A binder at this site on a Bacteroides polysaccharide deacetylase faces two kinds of chemistry. Aromatic side chains offer greasy surfaces to cover, while nearby acids, amides and backbone groups need hydrogen-bond partners if they lose contact with water. The binder here is a nanobody, numbered sequentially along its chain, as is the target. All structures and binding effects described are computed, not measured.

Target sequence: MDYISSESEIGKLIEEADLIIGAGITAYEGVLRRKPVIVVGDYGLGGLVTPDTFRKHYNNRFRGKINGVRNESFSLENLEKEIYKSFNLTFQELQMMSNQTITLQNI

Starting nanobody: QVQLQESGGGLVEAGGSLRLSCLGSGLYSSLREVGWFRQAPGKEREFVASIILSTGITNYADSVKGRFTISRDNAKNTVYLQMSSLKPEDTAVYYCAGRSYLNRTVWGQGTQVTVSS

Co-folded model of the target and the binder:
Amino acid sequence: MDYISSESEIGKLIEEADLIIGAGITAYEGVLRRKPVIVVGDYGLGGLVTPDTFRKHYNNRFRGKINGVRNESFSLENLEKEIYKSFNLTFQELQMMSNQTITLQNI
Amino acid sequence: QVQLQESGGGLVEAGGSLRLSCLGSGLYSSLREVGWFRQAPGKEREFVASIILSTGITNYADSVKGRFTISRDNAKNTVYLQMSSLKPEDTAVYYCAGRSYLNRTVWGQGTQVTVSS
Repeated sequence: MDYISSESEIGKLIEEADLIIGAGITAYEGVLRRKPVIVVGDYGLGGLVTPDTFRKHYNNRFRGKINGVRNESFSLENLEKEIYKSFNLTFQELQMMSNQTITLQNI
Repeated sequence: QVQLQESGGGLVEAGGSLRLSCLGSGLYSSLREVGWFRQAPGKEREFVASIILSTGITNYADSVKGRFTISRDNAKNTVYLQMSSLKPEDTAVYYCAGRSYLNRTVWGQGTQVTVSS
């Protein structure tokens, strides 16, 4: 586990990543930087952030609890399914979710 | 490994046109999508346009719709951005990016476009 001592160091790691698997601020920063993000946190597998799921993830602060989704659904097979779904995200979809994040944080 | 190299940038008067090229080399067939992004001084890099290489399906930012056209020539491993009706607000470094079938993104080094009034 790498230790991060500043916001700029976290931003550099995220910018270099092809896929973010995480929760909270790490997931949030991944979406802002137009990265594919799979939410995995204290509540289990929240899933891939897509245009369809973005608002639910955002409203839950990217913590993995989405409209009654329980953490008992987490498995390596389910994580693999989310990873395969991430391959279909486009540049435009990633940009749209980044723009939505910026808009919402300014409200 | 895939490499992307932009060309075609330069200085142009408002209302003018430029065509940018993104030439790919290496494992170009591993790319699913090629896109153009731009970054003006002091601003975040923003999406401009993209094309799915296998289908030719295109997407555009609202700010460039009707003025810019993205196209591909798979035989030459090249994607083009035809820019028309250029405005000073289009001034930026333009980057080509490719996204593989496995989420890997590669970036070109950028080409400067400057639109003068």

Initially the nanobody surrounds the target's Phe91 with Glu33, Phe37, Phe47, Ala97, Arg99 and Thr105, while its CDR3 loop also reaches the target's Phe87 and Asp18. Each trial is compared with the working design, the best so far.

The first trial makes R99M and T105V in CDR3, giving a better predicted binder. Both positions still pack on the target's Phe91, now with nonpolar side chains that plausibly suit the ring. Position 99 gives up hydrogen bonds to the target backbone at Ser86 and Leu89, but binder Arg32 gains bonds to the backbone at Phe87 and Leu89. Both mutations enter the working design.

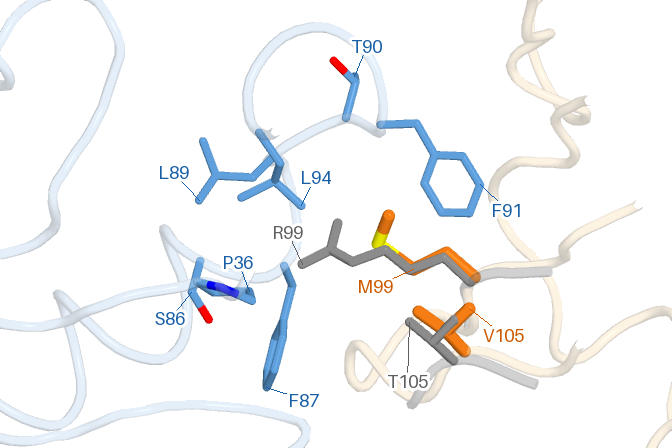
R99M and T105V near target Phe91 and Leu89, with old side chains gray, new ones orange and target residues blue. Throughout, dashed lines are the polar contacts of just the one model drawn; the text goes by what most predictions agree on, which may be fewer bonds.

G35R in CDR1 with N103S in CDR3 is predicted to diminish binding. Gly35 only grazed the target's Phe91, and Asn103 packed on Pro36 and Phe87 while hydrogen-bonding to Ser86. The nanobody now sits differently: Ser103 meets the target's Tyr28 and Glu29, and Arg35 finds hydrogen bonds but lies near the like charge of target Arg34. The pair is dropped.

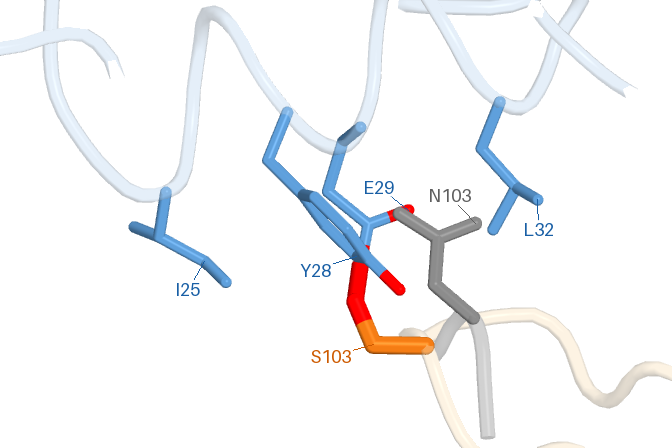
An overlay of N103S beside target Tyr28 and Glu29.

Next come R104D and V105Y in CDR3, which make binding far less likely, by the model. No reliable pose emerges. Arg104 lay against the target's Asp18, where another acid could be repelled, and tyrosine may be too bulky for the place Val105 fills beside Phe91. Neither is kept.

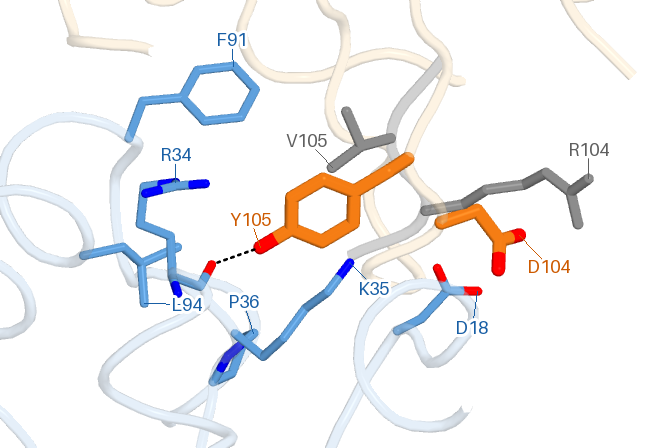
R104D and V105Y with target Asp18 and Phe91.

N59L in CDR2 and N103Y in CDR3 are together expected to reduce affinity sharply. Asn59 rested on the target's Gln92, and Asn103 bonded to Ser86. A large ring at 103 may not fit there, though without a dependable pose the cause is uncertain. The working design stands.

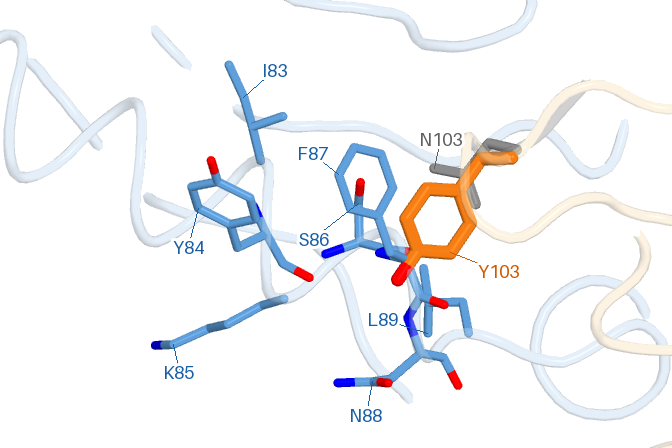
An overlay of N103Y near target Ser86 and Phe87.

Introducing E33Y in CDR1 and Y101W in CDR3 yields a much poorer predicted binder, which is discarded. The model cannot place it confidently. Tyr101 scarcely met the target's Phe87, whereas Glu33 packed on Thr90 and Phe91 and hydrogen-bonded to the Phe91 backbone, so losing the glutamate is the likelier cause.

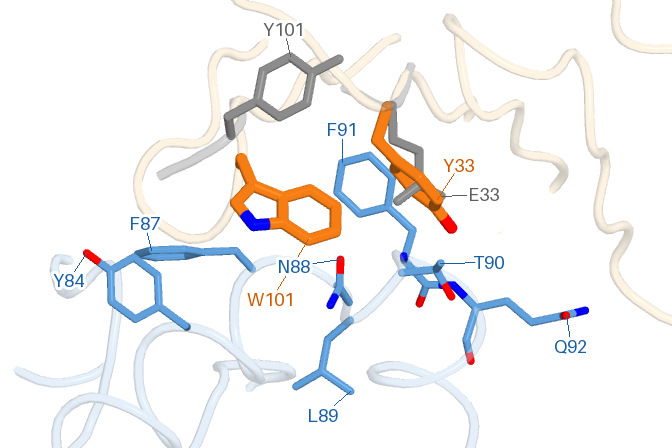
An overlay of E33Y and Y101W near target Phe87, Thr90 and Phe91.

The combination of N59I in CDR2 with A97P, S100T and Y101S in CDR3 is predicted to boost binding. Ile59 keeps asparagine's contact with the target's Gln92 and adds Thr90, whose methyl group suits a nonpolar neighbor. Pro97 packs on Phe91 as alanine did, while positions 100 and 101 still make little or no contact. The extra packing may help, but credit cannot be divided. All four are carried forward.

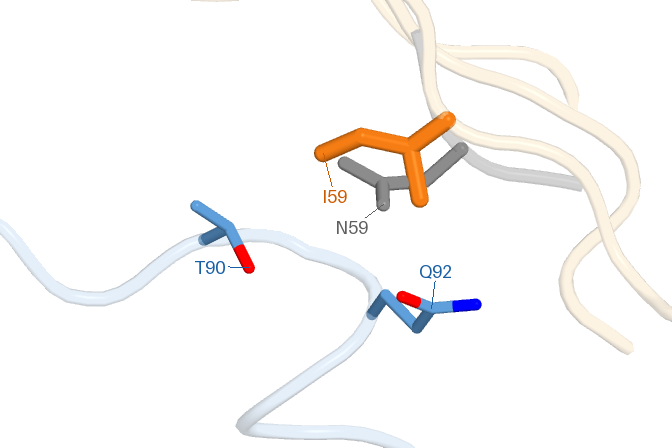
N59I beside target Thr90 and Gln92.

R32E in CDR1, paired with P97L, is predicted to be very harmful, and no convincing pose remains. Arg32 packed on the target's Phe87 and bonded to the backbone there and at Leu89. Glutamate cannot donate hydrogen bonds to carbonyl oxygens as arginine can, and leucine at 97 may crowd Phe91. Both are rejected.

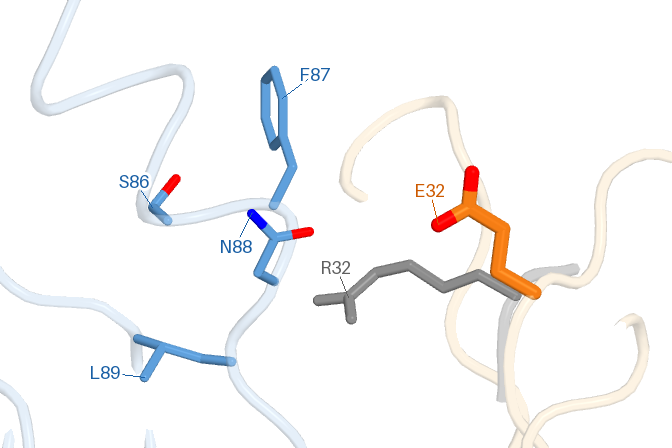
An overlay of R32E near target Phe87 and Leu89.

With E33I and the CDR2 mutation I52S, the nanobody is far less likely to bind, by the model. Its placement becomes uncertain. Ile52 only brushed the target's Thr90, but the isoleucine side chain at 33 cannot replace glutamate's hydrogen bond to the Phe91 backbone, which may matter more. The pair is set aside.

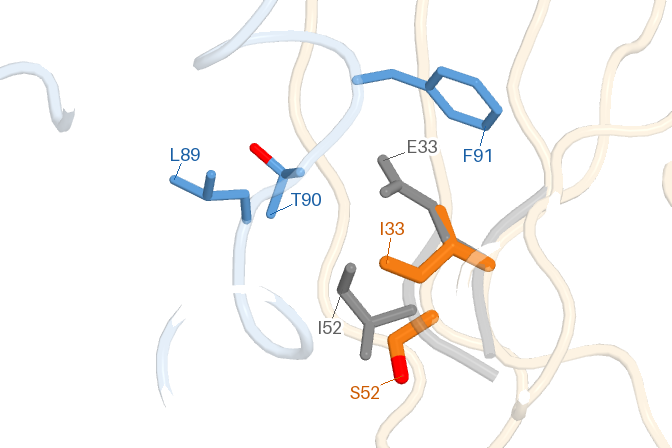
An overlay of E33I and I52S near target Thr90 and Phe91.

L102H and N103S in CDR3 give a poorer predicted binder. His102 packs on the target's Phe87 as leucine did. The shorter Ser103 retains a bond to the Ser86 backbone but loses asparagine's other bond to Ser86 and its packing on Pro36 and Phe87. Binder Arg32 also stops packing on Phe87. Thinner coverage of this ring may explain the decline, and neither mutation stays.

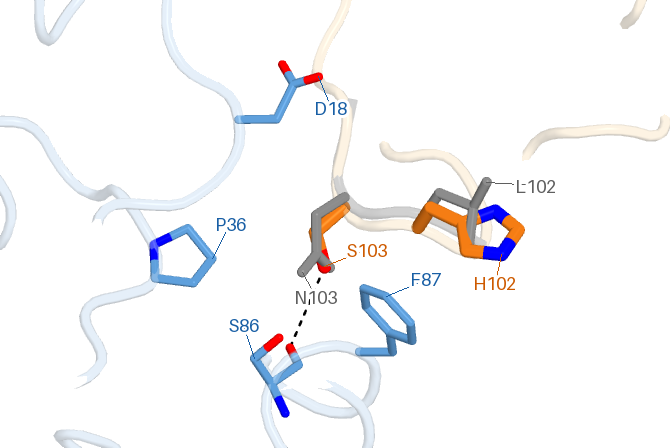
L102H and N103S with target Pro36, Ser86 and Phe87.

The next trial combines E33L, S101K, L102K and R104N, and is expected to reduce affinity greatly. No trustworthy pose is found. The set removes Glu33's bond to the target backbone, puts charge where Leu102 covered Phe87, and takes away the positive charge beside Asp18. Any of these could contribute, and none is adopted.

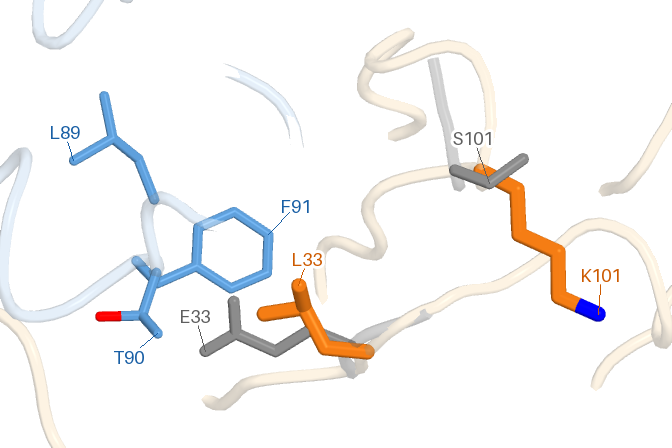
An overlay of E33L and S101K with target Thr90 and Phe91.

G98A with N103S, both in CDR3, is predicted to diminish binding severely. Ala98, like glycine, hardly touches the target's Phe91. Ser103 again loses packing on Pro36 and Phe87, and binder Arg32 again loses its packing on Phe87. These contacts do not explain why the drop is larger than with L102H and N103S. The working design is unchanged.

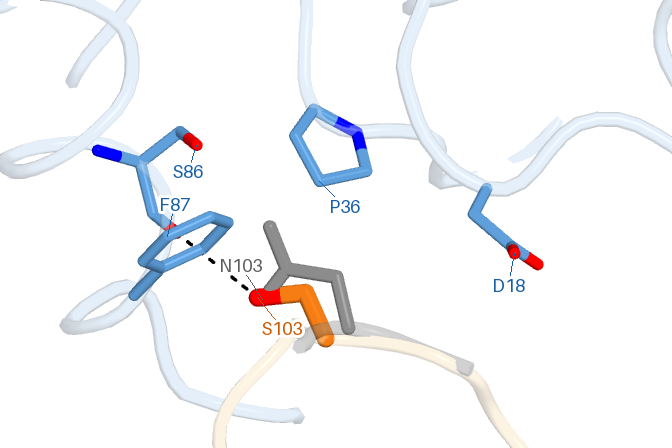
N103S among target Pro36, Ser86 and Phe87.

G35D and L102S produce a far poorer predicted binder, with no settled pose. Aspartate may force a charge into the space by the target's Phe91 that Gly35 left open, while serine offers Phe87 much less nonpolar surface than leucine. Both are discarded.

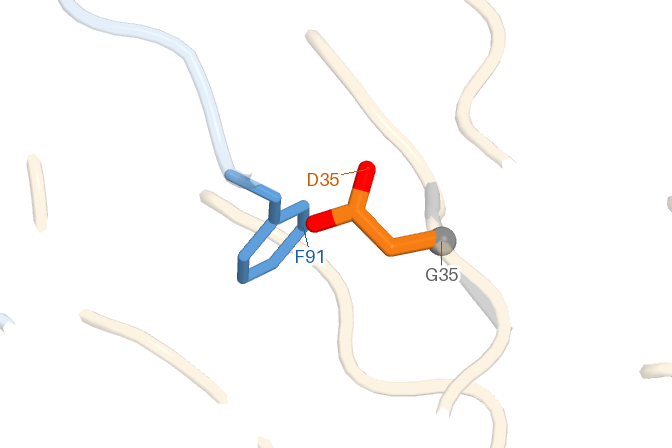
An overlay of G35D near target Phe91.

L102M together with R104F is predicted to be strongly harmful and is not retained. The model finds no secure placement. Methionine is a modest change from the leucine on the target's Phe87, while phenylalanine leaves Asp18 facing a side chain unable to hydrogen-bond. The latter is a possible cause, but it is not tested alone.

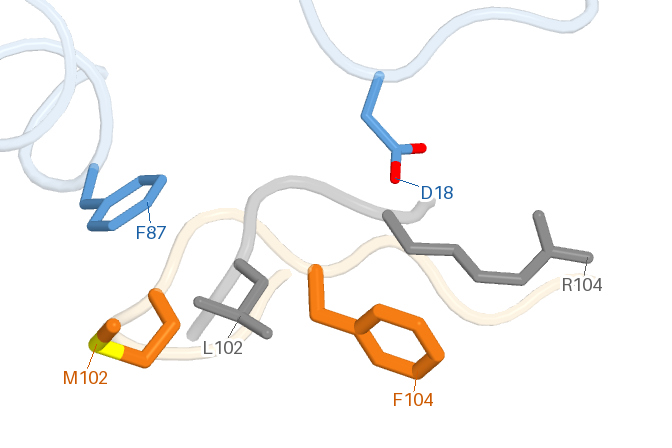
L102M and R104F with target Asp18 and Phe87.

I57T in CDR2 and R104Y are expected to enhance affinity. Position 57 has no lasting target contact before or after. Where arginine packed only on the target's Asp18, Tyr104 lies across Glu16, Ala17 and Asp18 and hydrogen-bonds to the Glu16 backbone. Binder Leu102 gains packing on Ala17 and a backbone-to-backbone bond with Asp18, which Asn103 now also touches. A ring with a polar tip may suit this acidic stretch. Both mutations join the working design.

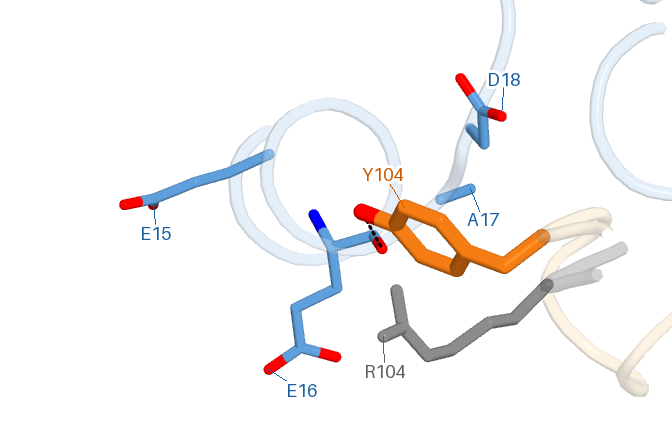
R104Y beside target Glu16, Ala17 and Asp18.

N103M with the reversion Y104R is predicted to be harmless, though no improvement. Met103 trades the bond to the target's Ser86 and contact with Asp18 for wider packing that includes Leu19 and Leu89. Arg104 keeps the Glu16 backbone bond but loses tyrosine's packing. Elsewhere, binder Met99 gains contacts, while Arg32 and Tyr60 each lose one. Gains and losses appear to cancel, and the working design is retained.

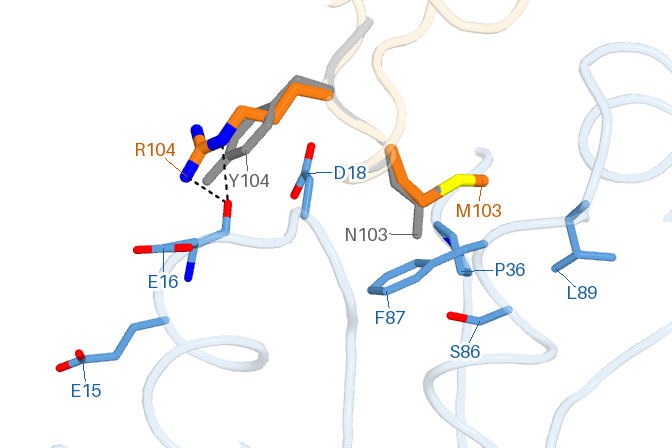
N103M and Y104R with target Glu16, Asp18, Phe87 and Leu89.

V34T in CDR1 and L102G leave the nanobody much less likely to bind, by the model, and without a reliable pose. Val34 was only marginally in contact with the target's Phe91, but Leu102 packed on Glu16, Ala17 and Phe87. Glycine removes that side chain and may loosen the backbone that bonds to Asp18. The pair is dropped.

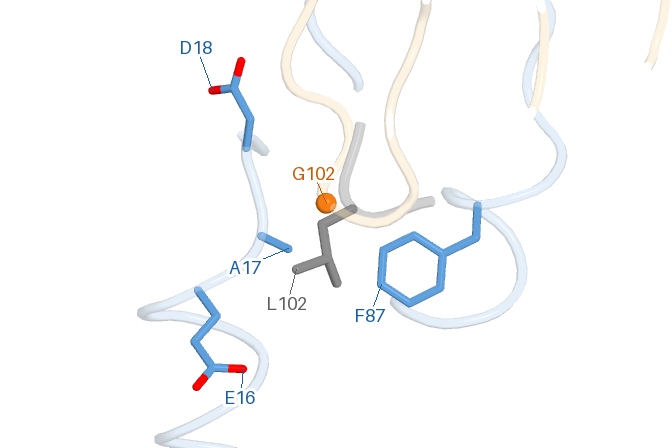
An overlay of L102G near target Ala17, Asp18 and Phe87.

R32Y, E33Y, V34F and L102Y together are predicted to be highly harmful. No credible pose results. The added rings replace Arg32 and Glu33, which both bonded to the target backbone, and may overfill the space Leu102 occupied between Ala17 and Phe87. None is kept.

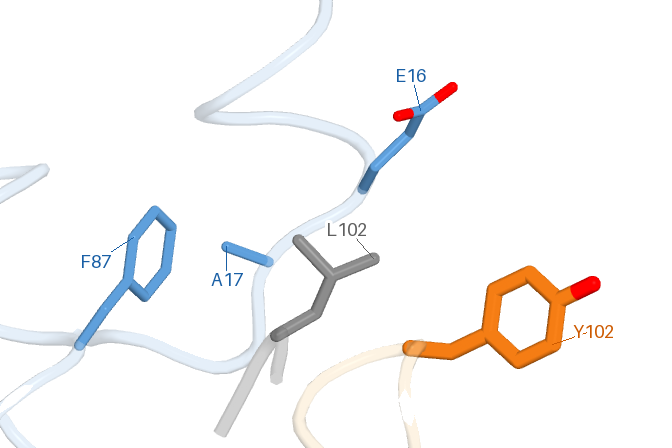
An overlay of L102Y near target Glu16, Ala17 and Phe87.

The best design overall carries I57T, N59I, A97P, R99M, S100T, Y101S, R104Y and T105V. It is a far better predicted binder than the starting nanobody, with a confidently modelled interface.

Final nanobody: QVQLQESGGGLVEAGGSLRLSCLGSGLYSSLREVGWFRQAPGKEREFVASIILSTGTTIYADSVKGRFTISRDNAKNTVYLQMSSLKPEDTAVYYCPGMTSLNYVVWGQGTQVTVSS

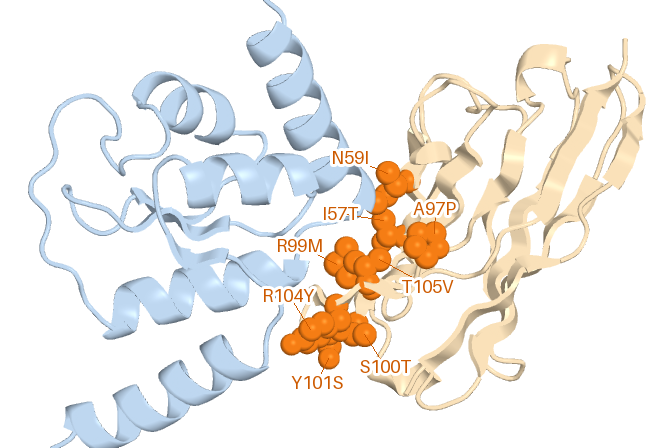
The final complex, with the target pale blue, the binder pale orange and side chains that differ from the start as orange spheres.

The predictions favor a nonpolar enclosure for the target's Phe91, supplied by binder Phe37, Phe47, Pro97, Met99 and Val105, with Ile59 covering the neighboring Thr90 and Gln92. They also favor polar partners for the target backbone: binder Arg32 at Phe87 and Leu89, Glu33 at Phe91, and Tyr60 at Gln92. Toward the target's Phe87 and Glu16 to Asp18, the preferred binder residues are leucine at 102, asparagine or possibly methionine at 103, and a long, hydrogen-bonding side chain at 104, tyrosine or arginine.

The predictions disfavor replacing binder Arg32, Glu33 or Leu102, putting charge at 35, placing serine or tyrosine at 103, and setting an acid opposite the target's Asp18. Because every mutation was tried in combination, these preferences for individual positions remain inferences.